# Shaping a nanobody against aryl-sulfate sulfotransferase

The target, aryl-sulfate sulfotransferase from Pseudomonadota: MCQIFTSAAPDLYASRARAIRLSGVATSLRLENIYWQALEEIGARDGLSVPQLVSRLHDELEQAGTLGDRANFTSFLRVTCTRYLQLQLQGLIPASPEVPIRTLDASAVLAGERRHAQRRQDKCSSRMDAARAA

The starting binder, a 116-residue nanobody: EVQLVESGGGLVQAGGSLRLFCAASGFTLSNREIAWLRQAPGKRREWVALIWGEYMKTYADSVKDRFTISRDNAKNTVSLQMNSLKPEDTAIYFCARFEGRRLDLWGQGTQVTVSS

Structure prediction before any mutation:
């Protein structure tokens, strides 16, 4: 590992608690500032504040039944931020902030994500097969 | 030199169609983030359509289902098919390239005028 990672501005990983109303209940959520900044960017693309975005994501997870009694909503939020950046790198979400996320074809984005995941799996299997043959 | 050149603009009656073309020179359009933007007199520039990655496309709400963006990698062009045109579509249309979050190249634009 090099200084690029160890010299990150301390404010990025300092955590901050924010009060957000989830399903009508005032809830304190604690995330590192780098994630609050990413959520602000994601929300801003669609004209949503961070509380509006977070509440909407929570409602959608509840309605889909994927939140469950063991769901760690803050872990979901961190994964969402990382996945947002990965989807941009993969060319599935455009980098331009002027293009709202809501205009994107979710099925096309998800299909593209699955294709990238399959390519990684195929490369891993090929290396394992080559290593076994040696 | 690196350029984008728009063509295909003109005068058309409401309900009509036009096809705009954007030709790139000095770079390839393959997998690039290329947008059509427009600016009407006295209004801010607005995004109209975007093509990016291998096959991804999206449209502003105001033109969805009426406009179609396409890329021809063999001809190194992007096109915008505009159907069911309205007077509100009257503007100068620009083809533009984004590099990351920044608009880094655009052409001189082509005028589209839709009469009622």

The site centres on target residues G91 to V109, a proline-rich loop and short helical stretches offering nonpolar side chains and exposed backbone. The target's E41, E98 and R102 add charges. All structures and binding outcomes here are computed predictions, not laboratory measurements.

Numbering is sequential along each chain, not by an antibody scheme. Every substitution is in the binder, and each mutant is built on and compared with the best design so far, called the reference.

## 1. R101L

What does leucine do in place of this CDR3 arginine?

Result: R101L is predicted to impair binding severely. R101 forms a salt bridge with target E41 and rests against target P97, whereas the mutant cannot be placed with confidence. Leucine cannot pair with a carboxylate, so the lost charge is a likely cause.

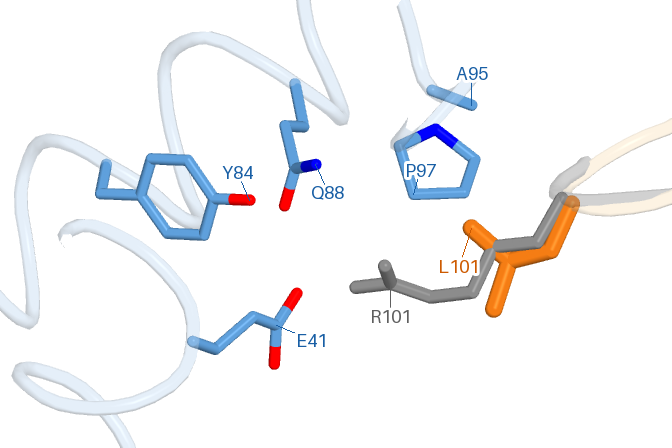
R101L, with the old side chain gray, the new one orange, and target E41, Y84, Q88, A95 and P97 blue. The close-ups each come from a single predicted structure, whose polar contacts are dashed; the text follows the consensus of the predictions, so the two can differ.

## 2. L50K

How does lysine fare at position 50 in CDR2?

Result: Predicted affinity is far lower with L50K. Leucine lies against target P94 and V99; with lysine, no reliable binding mode emerges. Burying a charge on this nonpolar patch is probably costly.

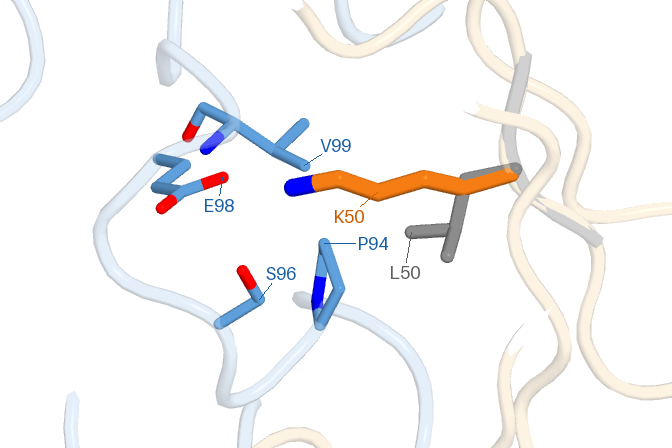
L50K, overlaid on the reference pose, with target P94, S96, E98 and V99.

## 3. F98L

What happens when phenylalanine in CDR3 becomes leucine?

Result: F98L underperforms in silico. The ring sits against target S96, and the mutant's placement is uncertain. Leucine may fit this polar spot less well, though the contacts do not settle why.

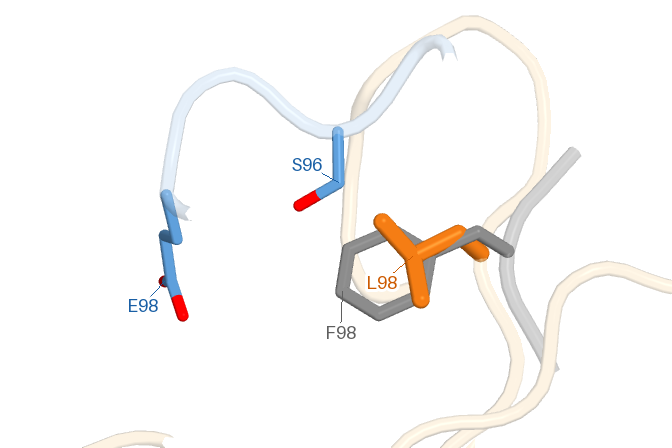
F98L beside target S96 and E98.

## 4. E33F and M56W

What is the effect of aromatic residues in both CDR1 and CDR2?

Result: E33F with M56W is predicted to be very harmful. In the reference, E33 touches target P94 and hydrogen-bonds to the backbone of target A95 and S96, while M56 meets target A108 and V109. The mutant has no dependable pose. Phenylalanine cannot make those bonds and tryptophan may crowd the helix, but their effects cannot be separated.

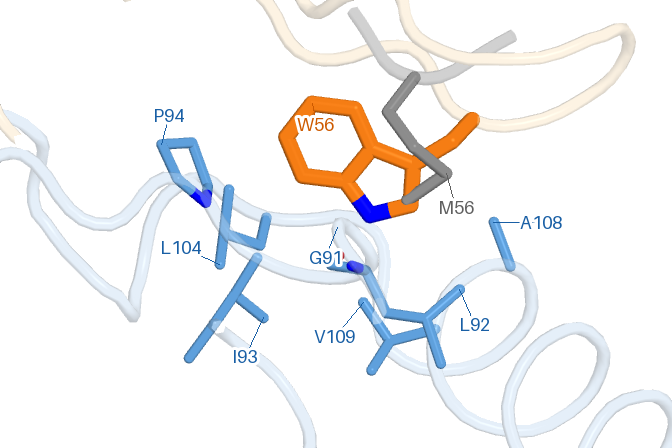
M56W with target residues including L92, L104, A108 and V109.

## 5. E33K and T58S

How does a charge reversal in CDR1 combine with serine in CDR2?

Result: E33K with T58S underperforms by a wide margin in silico. T58 hydrogen-bonds to the backbone and side chain of target T103 and touches target L104; the mutant's contacts are unresolved. Serine keeps a hydroxyl, but lysine cannot accept backbone hydrogen bonds as glutamate can, making E33K the likelier, unproven cause.

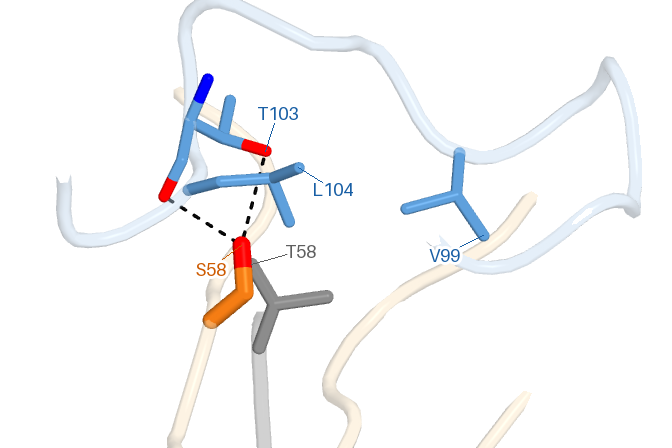
T58S near target V99, T103 and L104.

## 6. L50Y and R101I

What follows from tyrosine at 50 and isoleucine at 101?

Result: Predicted affinity is lower for L50Y with R101I. No trustworthy pose is found. Tyrosine may be too large for leucine's place by target P94 and V99, and isoleucine cannot form the salt bridge to target E41. Either could be responsible.

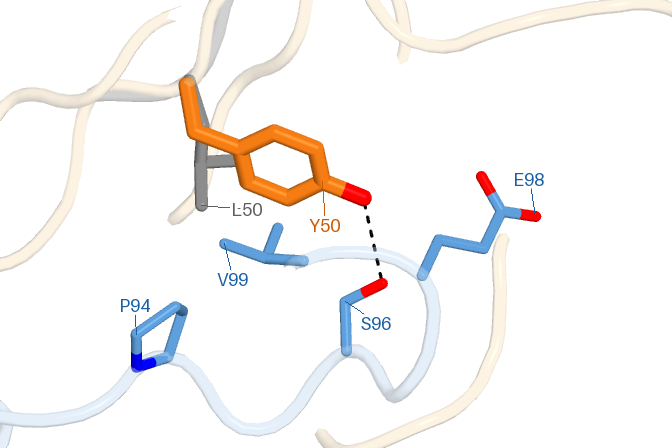
L50Y with target P94, S96, E98 and V99.

## 7. E33Y and R101F

What if two charged residues become aromatic?

Result: E33Y and R101F together are predicted to impair binding greatly. The complex is too uncertain to assign contacts. The rings presumably do not replace E33's bonds to the target backbone or R101's pairing with target E41.

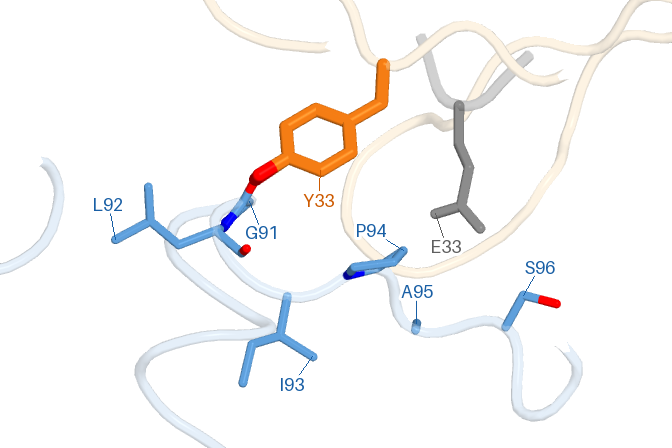
E33Y beside the target loop from G91 to S96.

## 8. G53S and F98Y

What do new hydroxyl groups in CDR2 and CDR3 do?

Result: G53S with F98Y leaves predicted affinity about the same, and the starting design remains the reference. Y98 keeps the contact with target S96 and adds a hydrogen bond to target E98. However, S53 makes no stable contact where glycine grazes target G91, and binder W52 loses contact with target L92. Gains and losses may cancel.

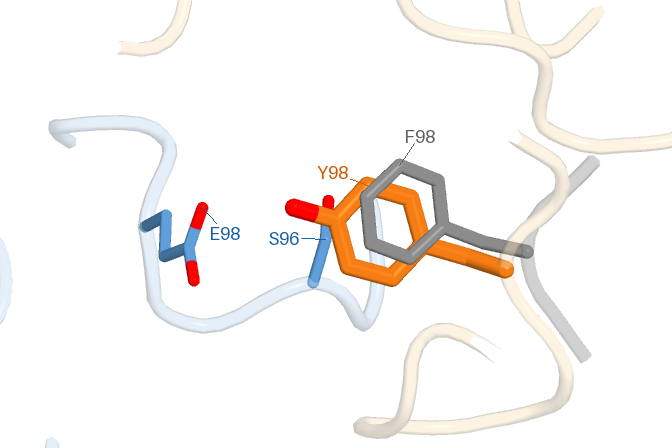
F98Y near target S96 and E98.

## 9. T58I

How does isoleucine compare with threonine at 58?

Result: T58I is predicted to be very harmful. The mutant lacks a convincing pose. Isoleucine removes the hydroxyl that bonds to target T103 and adds bulk beside target L104. Crowding is plausible, although this mutant alone cannot separate size from hydrogen bonding.

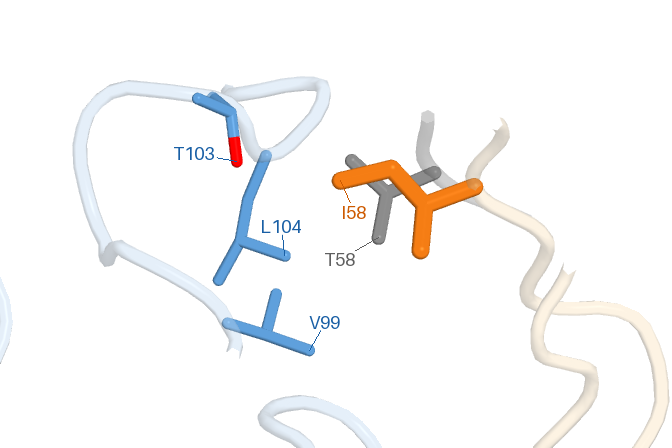
T58I with target V99, T103 and L104.

## 10. W52Y

What changes when tyrosine replaces tryptophan in CDR2?

Result: W52Y outperforms the reference in silico and is carried forward. Tryptophan hydrogen-bonds to the backbone of target G91 and covers target L92, I93, P94 and L104. Tyrosine lies along target G91 to P94 and bonds to the backbone of target L92 instead. Elsewhere, binder E33 gains packing against target A95, and R101 loses it against target P97. The smaller ring may follow the loop more closely.

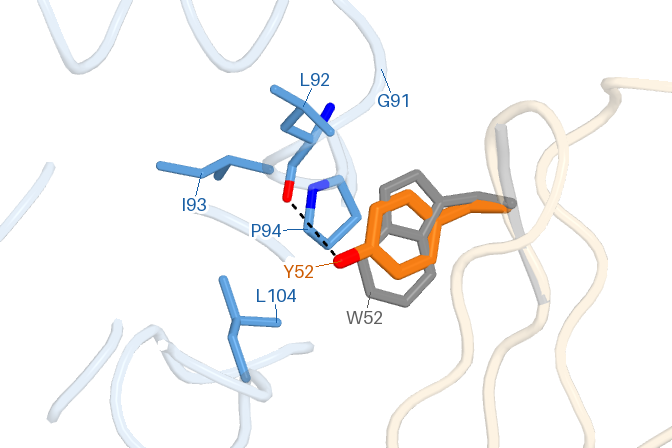
W52Y with target G91, L92, I93, P94 and L104.

## 11. F98Y and G100F

How does CDR3 respond to tyrosine at 98 and phenylalanine at 100?

Result: F98Y with G100F is predicted to be harmless but no real help, and is not kept. Y98 retains target S96 and both touches and hydrogen-bonds to target E98. F100 finds no lasting partner, whereas glycine brushes target A95 and S96. Binder E33 and R101 gain hydrogen bonds to target S96 and the target A95 backbone, respectively. Extra contacts need not raise predicted affinity.

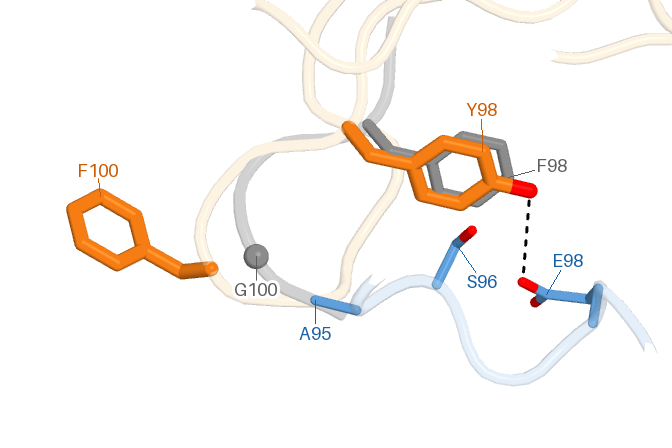
F98Y and G100F beside target A95, S96 and E98.

## 12. T58A and R101K

What comes of shortening the side chains at 58 and 101?

Result: Predicted affinity is higher with T58A and R101K, and both join W52Y in the reference. A58 gives up the hydrogen bonds to target T103 and only skims target V99, T103 and L104. K101 keeps the salt bridge to target E41 but drops arginine's hydrogen bond to target Q88. The contacts do not explain the gain, and neither substitution can take sole credit. Threonine's bonds do appear dispensable, which points to bulk as the problem with T58I.

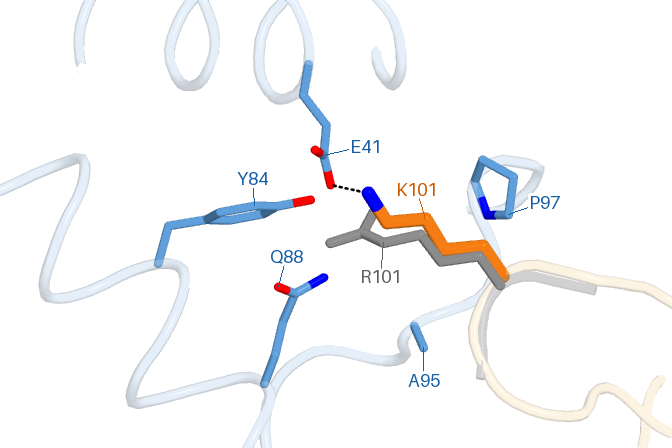
R101K with target E41, Y84, Q88, A95 and P97.

## 13. Y59T and G100Y

What if CDR2 gives up a tyrosine and CDR3 acquires one?

Result: Y59T with G100Y underperforms in silico. Either residue at 59 only grazes target T103, and Y100 has no consistent contact in place of glycine's light touch on the loop. Binder K101 gains contact with target A95, while framework R45 loses its salt bridge to target E98. These shifts identify no clear cause.

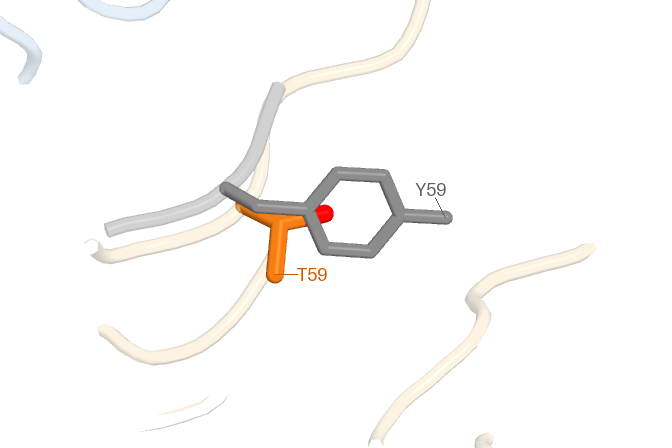
Y59T, with no target residue close enough to be drawn.

## 14. Y52D

How does aspartate behave at position 52?

Result: Y52D lowers predicted affinity sharply. No credible pose remains. Aspartate is probably too short to cover target G91 to P94 as tyrosine does, and it brings a negative charge to nonpolar side chains and backbone carbonyls.

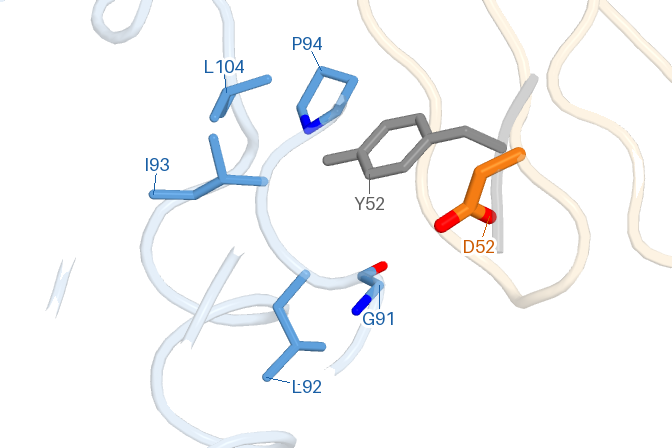
Y52D, overlaid on the reference pose, with target G91 to P94 and L104.

## 15. E33M and A58I

What do methionine at 33 and isoleucine at 58 do together?

Result: E33M with A58I is predicted to be highly harmful. The binder's placement becomes unreliable. Methionine lacks the carboxylate that holds the backbone of target A95 and S96, and isoleucine again adds bulk near target T103. Since isoleucine alone is costly in mutant 9, methionine's share is unknown.

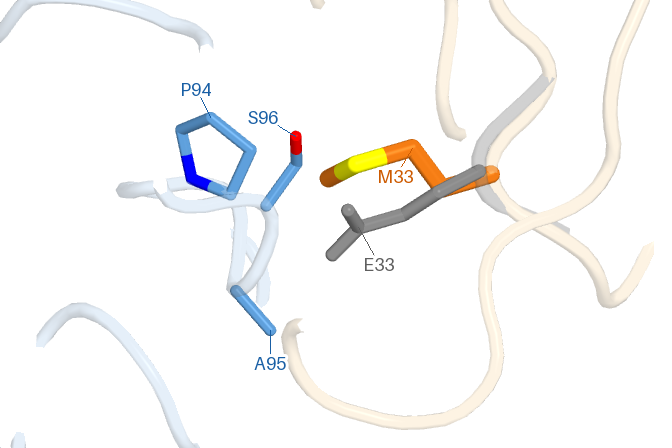
E33M, overlaid on the reference pose, with target P94, A95 and S96.

## 16. K101M

How does methionine compare with lysine in CDR3?

Result: K101M is predicted to impair binding. Methionine rests against target P97, but the salt bridge to target E41 is gone. The side chains are similar in size, so positive charge is probably what matters.

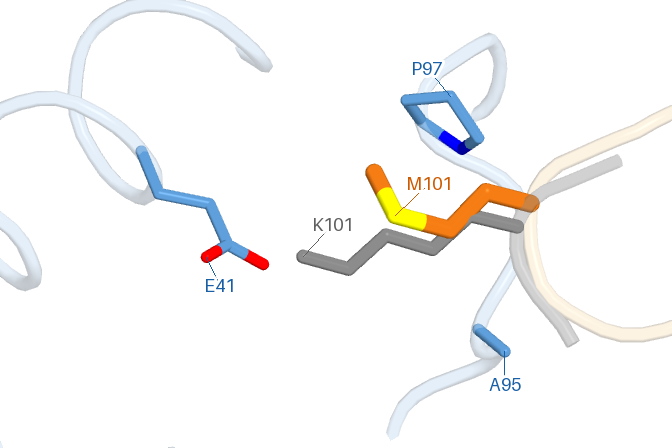
K101M near target E41, A95 and P97.

## 17. G100V

What happens when glycine 100 becomes valine?

Result: G100V underperforms in silico. Glycine lightly touches target A95 and S96, while valine makes no persistent contact. A branched side chain may restrict the shape of CDR3, though the contacts cannot show this.

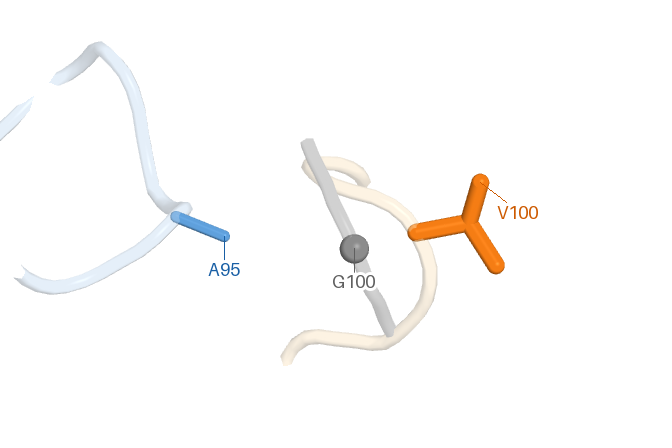
G100V beside target A95.

## 18. L50I and F98Q

How do isoleucine at 50 and glutamine at 98 fare?

Result: L50I with F98Q is predicted to improve binding, and both are kept. Position 50 shifts its packing from target P94 to V99, and Q98 maintains the contact with target S96. Binder Y55 gains packing against target R115, while R45 loses its salt bridge to target E98, which therefore seems dispensable. Isoleucine preserves nonpolar character and glutamine may suit its polar surroundings, but neither is tested alone.

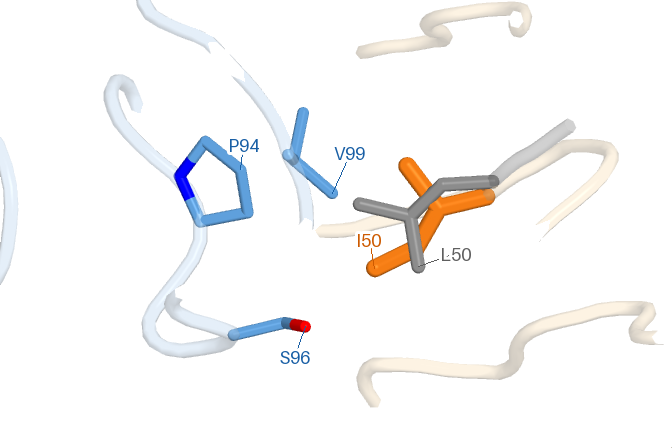
L50I with target P94, S96 and V99.

## The resulting design

The best design carries L50I, W52Y, T58A, F98Q and R101K. It far outperforms the starting nanobody in silico, with a moderately confident predicted interface.

Its sequence: EVQLVESGGGLVQAGGSLRLFCAASGFTLSNREIAWLRQAPGKRREWVAIIYGEYMKAYADSVKDRFTISRDNAKNTVSLQMNSLKPEDTAIYFCARQEGKRLDLWGQGTQVTVSS

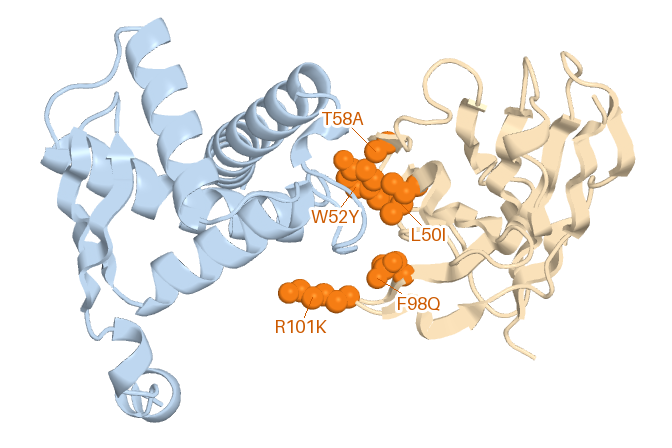
The whole final complex, with the target pale blue, the binder pale orange and side chains that differ from the start as orange spheres.

## What this target wants from a binder

The predictions favor a close fit to the target loop. At binder position 52, tyrosine is preferred to tryptophan and strongly to aspartate. Glutamate at 33 holds the backbone of target A95 and S96; every mutant replacing it fares far worse, although each carries a second substitution. Position 101 needs a positive charge facing target E41 rather than a nonpolar group.

Position 50 favors a medium aliphatic side chain, and 58 a small one. Avoid lysine, and possibly tyrosine, at 50, and isoleucine at 58. Position 98 accepts phenylalanine, or tyrosine or glutamine in the combinations tried, while leucine is predicted to be harmful. No replacement tried for glycine at 100 shows an advantage.

Other modelled contacts complete the interface, though none is probed alone: framework W47 on target V99, P100 and T103, M56 on target L92, A108 and V109, and Y55 on target R115. Binder E54 and D61 pair with target R119 and R102, respectively. Overall, the predictions favor matched charges around a snug, mostly nonpolar centre, without added bulk.